Designing a minibinder against a FAS1-like dehydratase domain

The target is a FAS1-like dehydratase domain-containing protein from Planococcaceae: MMRGVAILQRDLKKFIGHELDTYDYTIEQSKVNELVAVLNPNLNSAIGSDHIPATFPTVIEFWGSTSSIAKELQLNLAKVLHGEQEYEYLQGFVVGDKITVTSVVENIYEKASMNFIVINKKFTNQQDELIAIGKTTIIERFKKEGRKWRV

The starting design is an 80-residue minibinder: SLILLVDAYYSSKDLVGYIVRIITLYISADDREEAERIAREFLEEIKRRYDGEIVSESIEEVGPGVVRASILIVRRRRRQ

Predicted starting complex, target first:
Amino acid sequence: MMRGVAILQRDLKKFIGHELDTYDYTIEQSKVNELVAVLNPNLNSAIGSDHIPATFPTVIEFWGSTSSIAKELQLNLAKVLHGEQEYEYLQGFVVGDKITVTSVVENIYEKASMNFIVINKKFTNQQDELIAIGKTTIIERFKKEGRKWRV
Amino acid sequence: SLILLVDAYYSSKDLVGYIVRIITLYISADDREEAERIAREFLEEIKRRYDGEIVSESIEEVGPGVVRASILIVRRRRRQ
């Protein structure tokens, strides 16, 4: 009986098709103003209620979610090399909208000692209208231990 | 903290039919000057790889010896 070789594996592919926590976020003028003030302080006091910056989905995700993607998928954030977020707009966000965010792990695959995690996100309003589609690609390097014990 | 690299000039209503792409890399190096050089090379490679308008880009020190390179690219959605 040969034992003693630890098989170190993470099977992230079990998460393919996993639905991440669904959450709601109501768009408030004060949070829009805070984002605008950081980005362009000269415009804050003059901007009307319908000027919601194109990256506002990141604010929705930050303040609306109750857990992080890394926690839900048990990722090692110290190994994340690269992150890409895409937002495709079908409509504009409006102050007062109650946005529901639903997310699914679309795919997970391994290439060149890296895990690629692809997450599809949908942003819908209180009328069930699709406002935006998000696609997040996270690249997590897993450490190759090499052969230090297997010789 | 928040990713606050986006130019407030673009409203979500103005980008209907467009894709907003945010690309981020964390670089750790022995000194800040090397980390910033690597960050600049990364941003130039992204600009060569992706089509679209560069809305903003930044290189920020976010910890001792750790630099974050970020770029925002906007392009028209491809039809299927």

The binder's first strand pairs with the target strand running from Gly83 to Tyr89. Its first helix lies against target Leu39, Leu43 and Thr55, and the loop after that helix follows target Asp50 to Ala54. All structures and effects described here come from a model, and none has been checked by experiment. Mutations are always in the binder, and each mutant is compared with the parent, the best design so far.

1. K13V and V16Y alter the loop, where Lys13 forms a salt bridge with target Asp50 and Val16 rests on target Leu90 and Gln91. Predicted affinity decreases sharply. The model cannot place this mutant reliably, so there are no contacts to explain why.

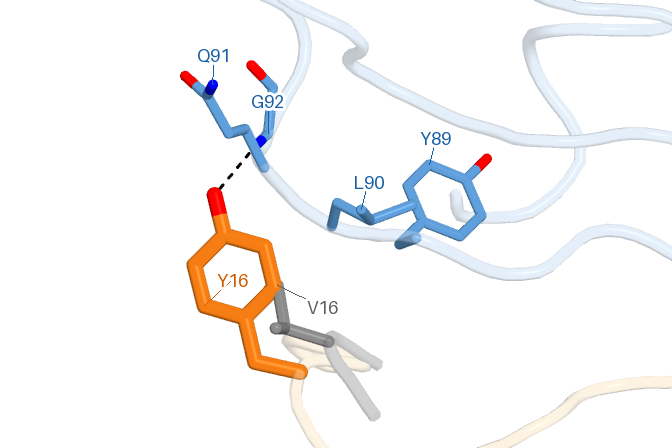
V16Y near target Tyr89, Leu90, Gln91 and Gly92, with the old side chain gray, the new one orange and target residues blue. The close-ups each come from a single predicted structure, whose polar contacts are dashed; only those that persist from model to model count as bonds in the text.

2. D7M replaces a helix aspartate that only grazes target Leu39, and S11N a loop serine lying against target His51. The mutant is more likely to bind, by the model, and becomes the parent. Met7 reaches target Ala54 and Thr55, while Asn11 stays on His51. Trading a charge for a flexible nonpolar chain probably suits this surface, though neither mutation is tested alone.

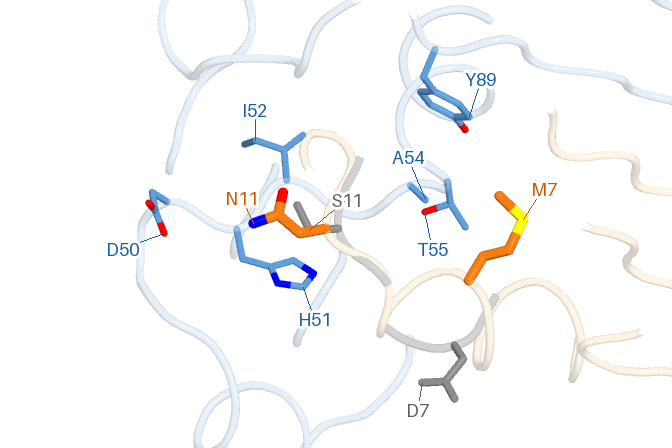
S11N and D7M with target His51, Ile52, Ala54 and Thr55.

3. A8R and K13R introduce arginines. Ala8 touches target Leu39 and makes a backbone hydrogen bond to target His51; Lys13 pairs with target Asp50. The combination is expected to hurt. Arg13 keeps the salt bridge, but Arg8 loses alanine's contacts and merely brushes target Asn40. A long, charged side chain probably fits poorly beside Leu39.

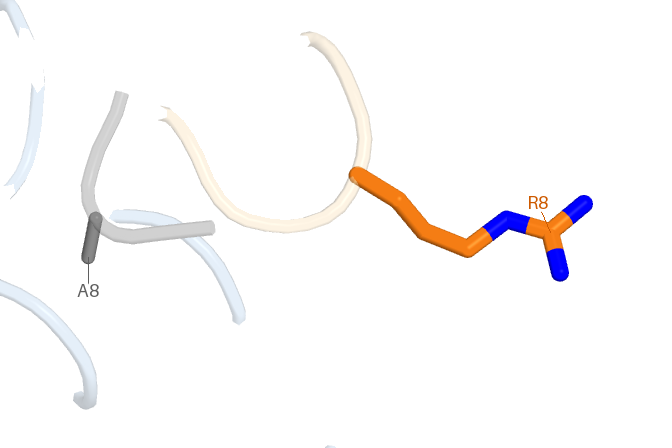
A8R, with the old binder laid onto the new pose and no target residue near enough to draw.

4. V20H and I22L sit in the first strand. Their backbones bond to target Tyr87 and Gln85 respectively, and Val20 also leans on target Tyr89. Predicted affinity decreases. Both backbone pairings survive and His20 adds contacts with Tyr87, but binder Tyr18 loses its backbone bond to Tyr89. The bulkier histidine may disturb the neighboring strand pairing.

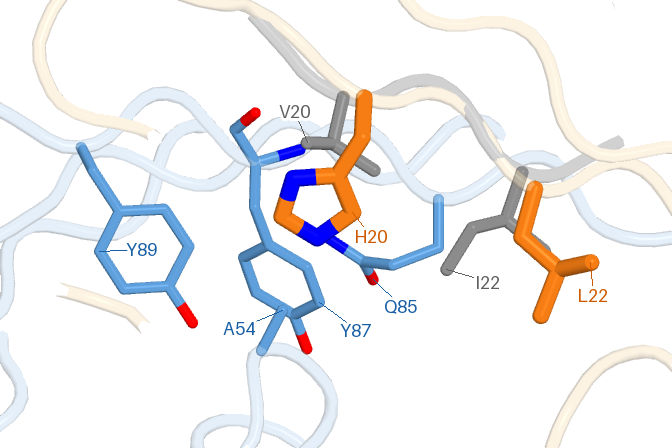
V20H and I22L with target Gln85, Tyr87 and Tyr89.

5. L15F, I22L and E45D change a loop leucine touching target Tyr89, the isoleucine paired with target Gln85, and a glutamate with no lasting target contact. Together they are predicted to be deleterious. Phe15 touches target Ala54 as well as Tyr89, Leu22 keeps the pairing, and Asp45 stays clear. These contacts do not explain the decline.

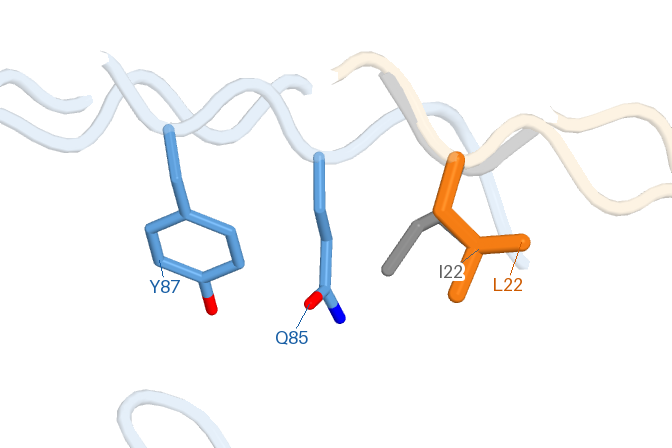
I22L with target Gln85 and Tyr87.

6. Y10I and N11Q accompany I22L. The Tyr10 backbone bonds to target His51 and Ala54, Asn11 touches His51, and Ile22 pairs with target Gln85. By the model, this mutant is less likely to bind. Gln11 and Leu22 preserve their contacts, but Ile10 rests on Ala54 without the hydrogen bonds, and binder Tyr26 loses a backbone bond to target Leu81. Isoleucine, branched close to the backbone, may reshape the loop.

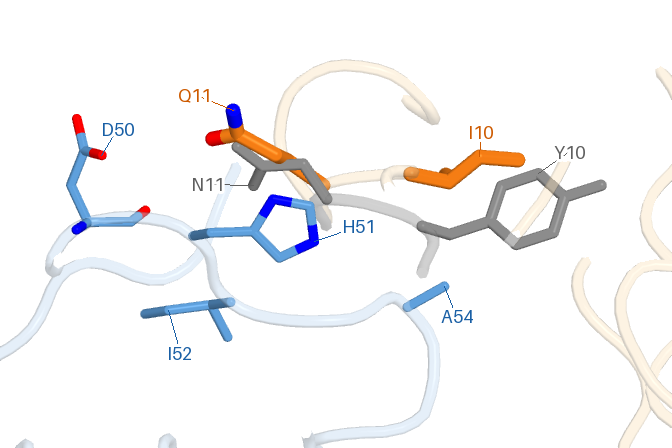
Y10I and N11Q with target Asp50, His51, Ile52 and Ala54.

7. A8V, Y9L and Y10R span the end of the helix. Ala8 touches target Leu39, Tyr9 contacts target Asn40 and Leu43, and the Tyr10 backbone bonds to target His51 and Ala54. The set is expected to hurt. Those contacts disappear, leaving only glancing approaches around target His51 to Thr55. The segment seems to shift as a whole, perhaps partly because valine is a poor helix former.

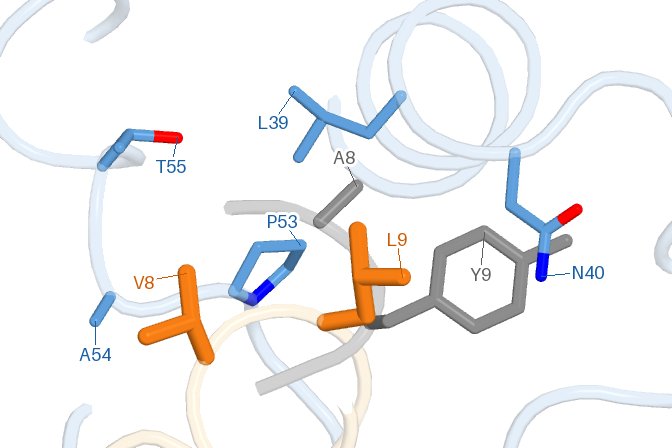
A8V and Y9L, with the old binder laid onto the new pose, near target Leu39, Asn40, Pro53 and Thr55.

8. Y9F removes the hydroxyl from a tyrosine that hydrogen-bonds to target Asn40 and touches target Leu43. R77I replaces an arginine salt-bridged to target Glu88. The pair is predicted to be neutral, and the parent stays. Phe9 still touches Leu43 and Ile77 still touches Glu88, which suggests that the lost polar interactions contribute little.

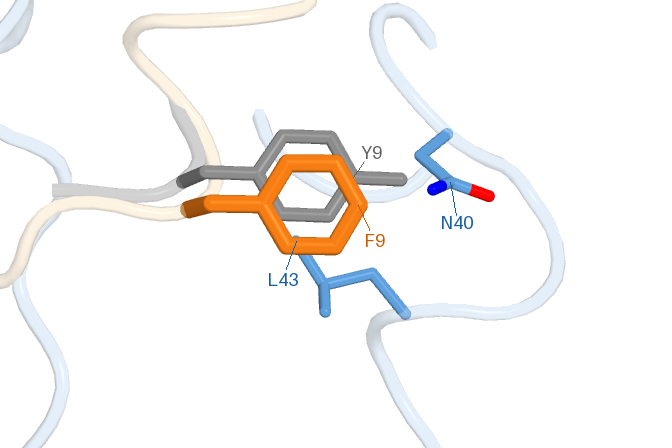
Y9F with target Asn40 and Leu43.

9. Y9F, Y10I and S12P affect the contacts of Tyr9 with target Asn40 and Leu43, of Tyr10 with target His51 and Ala54, and of Ser12 with the backbone of target Ile52 and Phe93. Predicted affinity decreases steeply. Phe9 leaves the surface, Ile10 only skims His51, and Pro12 touches Ile52 without hydrogen bonding. The Lys13 salt bridge also breaks. Proline has neither a backbone NH nor a hydroxyl, so it probably helps unseat the loop.

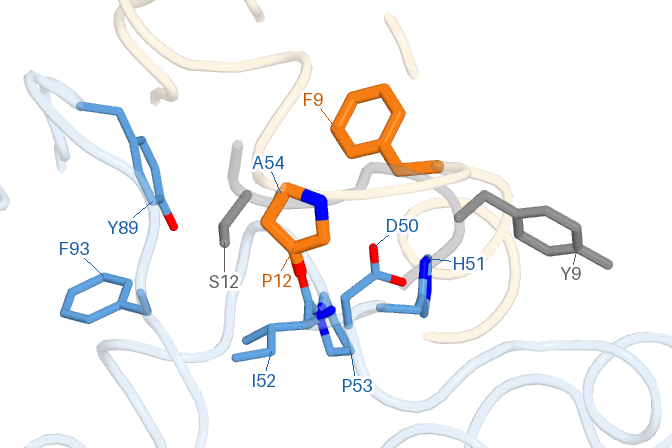
S12P and Y9F with target His51, Ile52, Ala54, Tyr89 and Phe93.

10. A8L, I22L and T24N combine helix and strand mutations. Ala8 contacts target Leu39 and His51, Ile22 pairs with target Gln85, and the Thr24 backbone bonds to target His82 and Gly83. This mutant is far more likely to bind, by the model, and becomes the parent. Leu8 nestles among target Leu35, Leu39, Leu43 and Pro53. Leu22 and Asn24 keep the strand pairing, Asn24 bonds to the His82 backbone through its side chain, and binder Met7 gains a backbone bond to target Ala54. Filling the hydrophobic patch is a plausible reason, but no mutation is isolated.

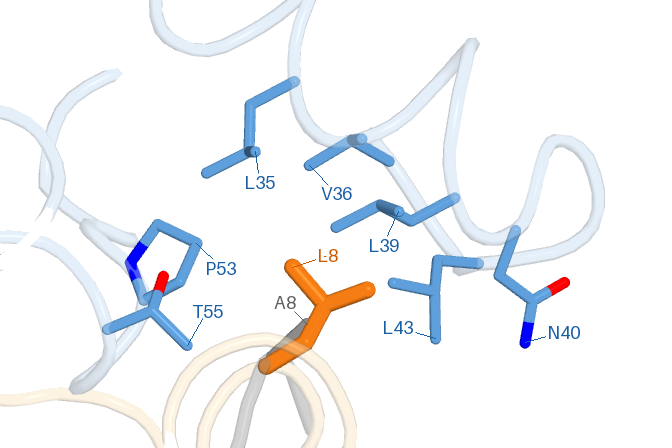
A8L with target Leu35, Leu39, Leu43 and Pro53.

11. L22M, S28A and D30L come next. Leu22 pairs with target Gln85, Ser28 hydrogen-bonds to target Arg147 and Trp149, and Asp30 forms a salt bridge with Arg147. They are predicted to be strongly deleterious. Met22 keeps its pairing, but Ala28 and Leu30 lose their polar bonds, and binder Tyr26 unpairs from target Val151. The target's C-terminal segment probably needs these polar partners to stay in place.

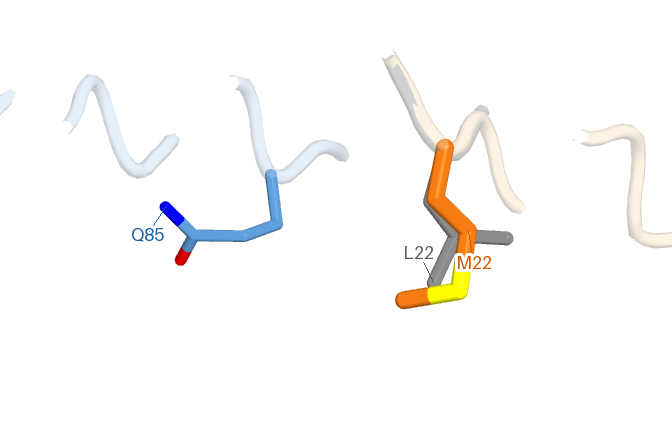
L22M with target Gln85.

12. L8D, S12Y and I23V replace the leucine in the hydrophobic patch, the serine bonded to target Ile52 and Phe93, and an isoleucine touching target Glu84. The model finds the mutant much less likely to bind. Val23 keeps its contact. Tyr12 spreads over target Tyr89 and its surroundings but loses the Phe93 hydrogen bond, and Asp8 hardly reaches target Leu39. A carboxylate among leucines is probably costly, and the larger Tyr12 surface does not rescue the mutant.

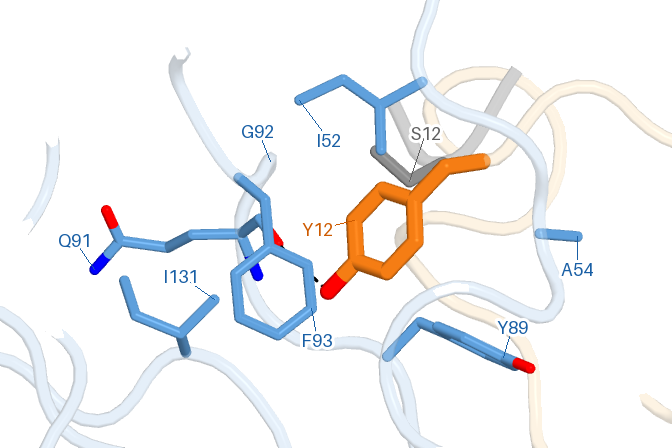
S12Y with target Ile52, Ala54, Tyr89, Gln91 and Phe93.

13. N11Y, K13Y and N24Q enlarge residues that contact target His51, Asp50 and the His82–Gly83 backbone, respectively. They are expected to hurt considerably. Tyr11 adds a contact with target Ile52, but Tyr13 cannot form the salt bridge and Gln24 loses the hydrogen bonds. Binder Leu8 also slips off target Leu35 and Leu43. The added bulk may pry the interface apart.

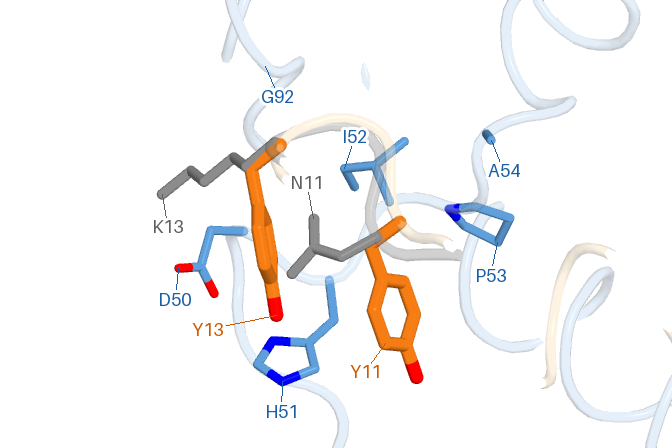
N11Y and K13Y with target Asp50, His51, Ile52 and Gly92.

14. L25F changes a strand leucine touching target Val151, and E34I a helix glutamate at the fringe of target Lys148. Predicted affinity is essentially unchanged, and the parent is retained. Phe25 touches target Arg150 as well as Val151, while Ile34 makes no stable contact. This edge appears to accept a ring without rewarding it.

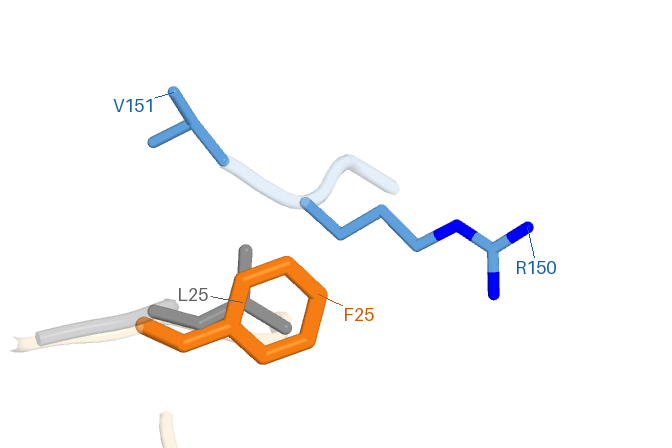
L25F with target Arg150 and Val151.

15. L8A, N24D and Y26F alter Leu8 in the hydrophobic patch, Asn24 against target His82 and Gly83, and Tyr26. That tyrosine touches target Leu81, His82 and Trp149 and bonds to the backbone of His82 and Val151. The result is a large decrease in predicted affinity. Ala8 retains only target Leu39, Asp24 loses its hydrogen bonds, and Phe26 disengages. Binder Ser28 and Asp30 lose their bonds to the C-terminal segment too. Both ends of the interface probably weaken, the strand end perhaps for want of side-chain hydrogen-bond donors.

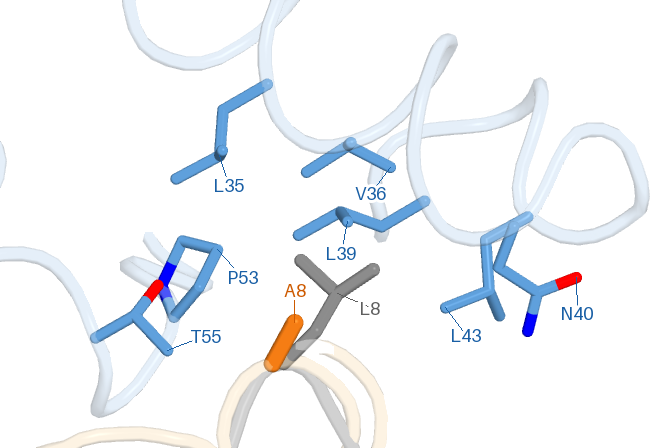
L8A with target Leu35, Leu39, Leu43 and Pro53.

16. K13Y and D30S replace the salt-bridge partners of target Asp50 and Arg147, while I19V shortens a side chain lying on target Glu86 and Glu88. The mutant is predicted to be deleterious. Val19 keeps its contacts, Tyr13 moves to target Gly92, and Ser30 only grazes Arg147 and Lys148. The lost charge pairs are the likeliest cause.

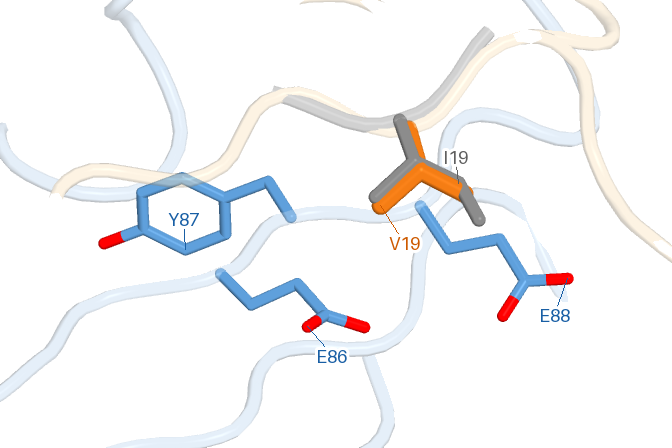
I19V with target Glu86, Tyr87 and Glu88.

The best design is mutant 10, which carries D7M, A8L, S11N, I22L and T24N. Its modelled interface is confident, and its predicted affinity is far above that of the start.

Its sequence is: SLILLVMLYYNSKDLVGYIVRLINLYISADDREEAERIAREFLEEIKRRYDGEIVSESIEEVGPGVVRASILIVRRRRRQ

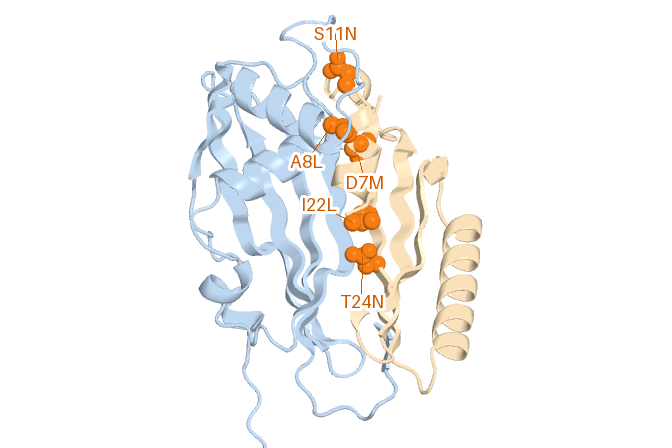
The final complex, with the target pale blue, the binder pale orange and the side chains that differ from the start as orange spheres.

The predictions favor a binder that pairs its backbone with target Gly83 to Tyr89 and supports that strand on either side. In the helix, they favor nonpolar Met7 against target Ala54 and Thr55, and Leu8 among target Leu35, Leu39, Leu43 and Pro53. In the loop, they favor Tyr10 with its backbone bond to Ala54, a small hydrogen-bonding Ser12, and positive charge at position 13 facing target Asp50. Further along, binder Asn24 and Tyr26 donate hydrogen bonds to the target His82 backbone, while Ser28 and Asp30 hold the target's C-terminal segment.

Binder positions 25, 34 and 77 appear tolerant, as does phenylalanine at 9. The predictions argue against charge at position 8, proline or a large ring at 12, and removing the polar groups at 13, 26, 28 and 30. Because every mutant combines mutations, these preferences remain inferences.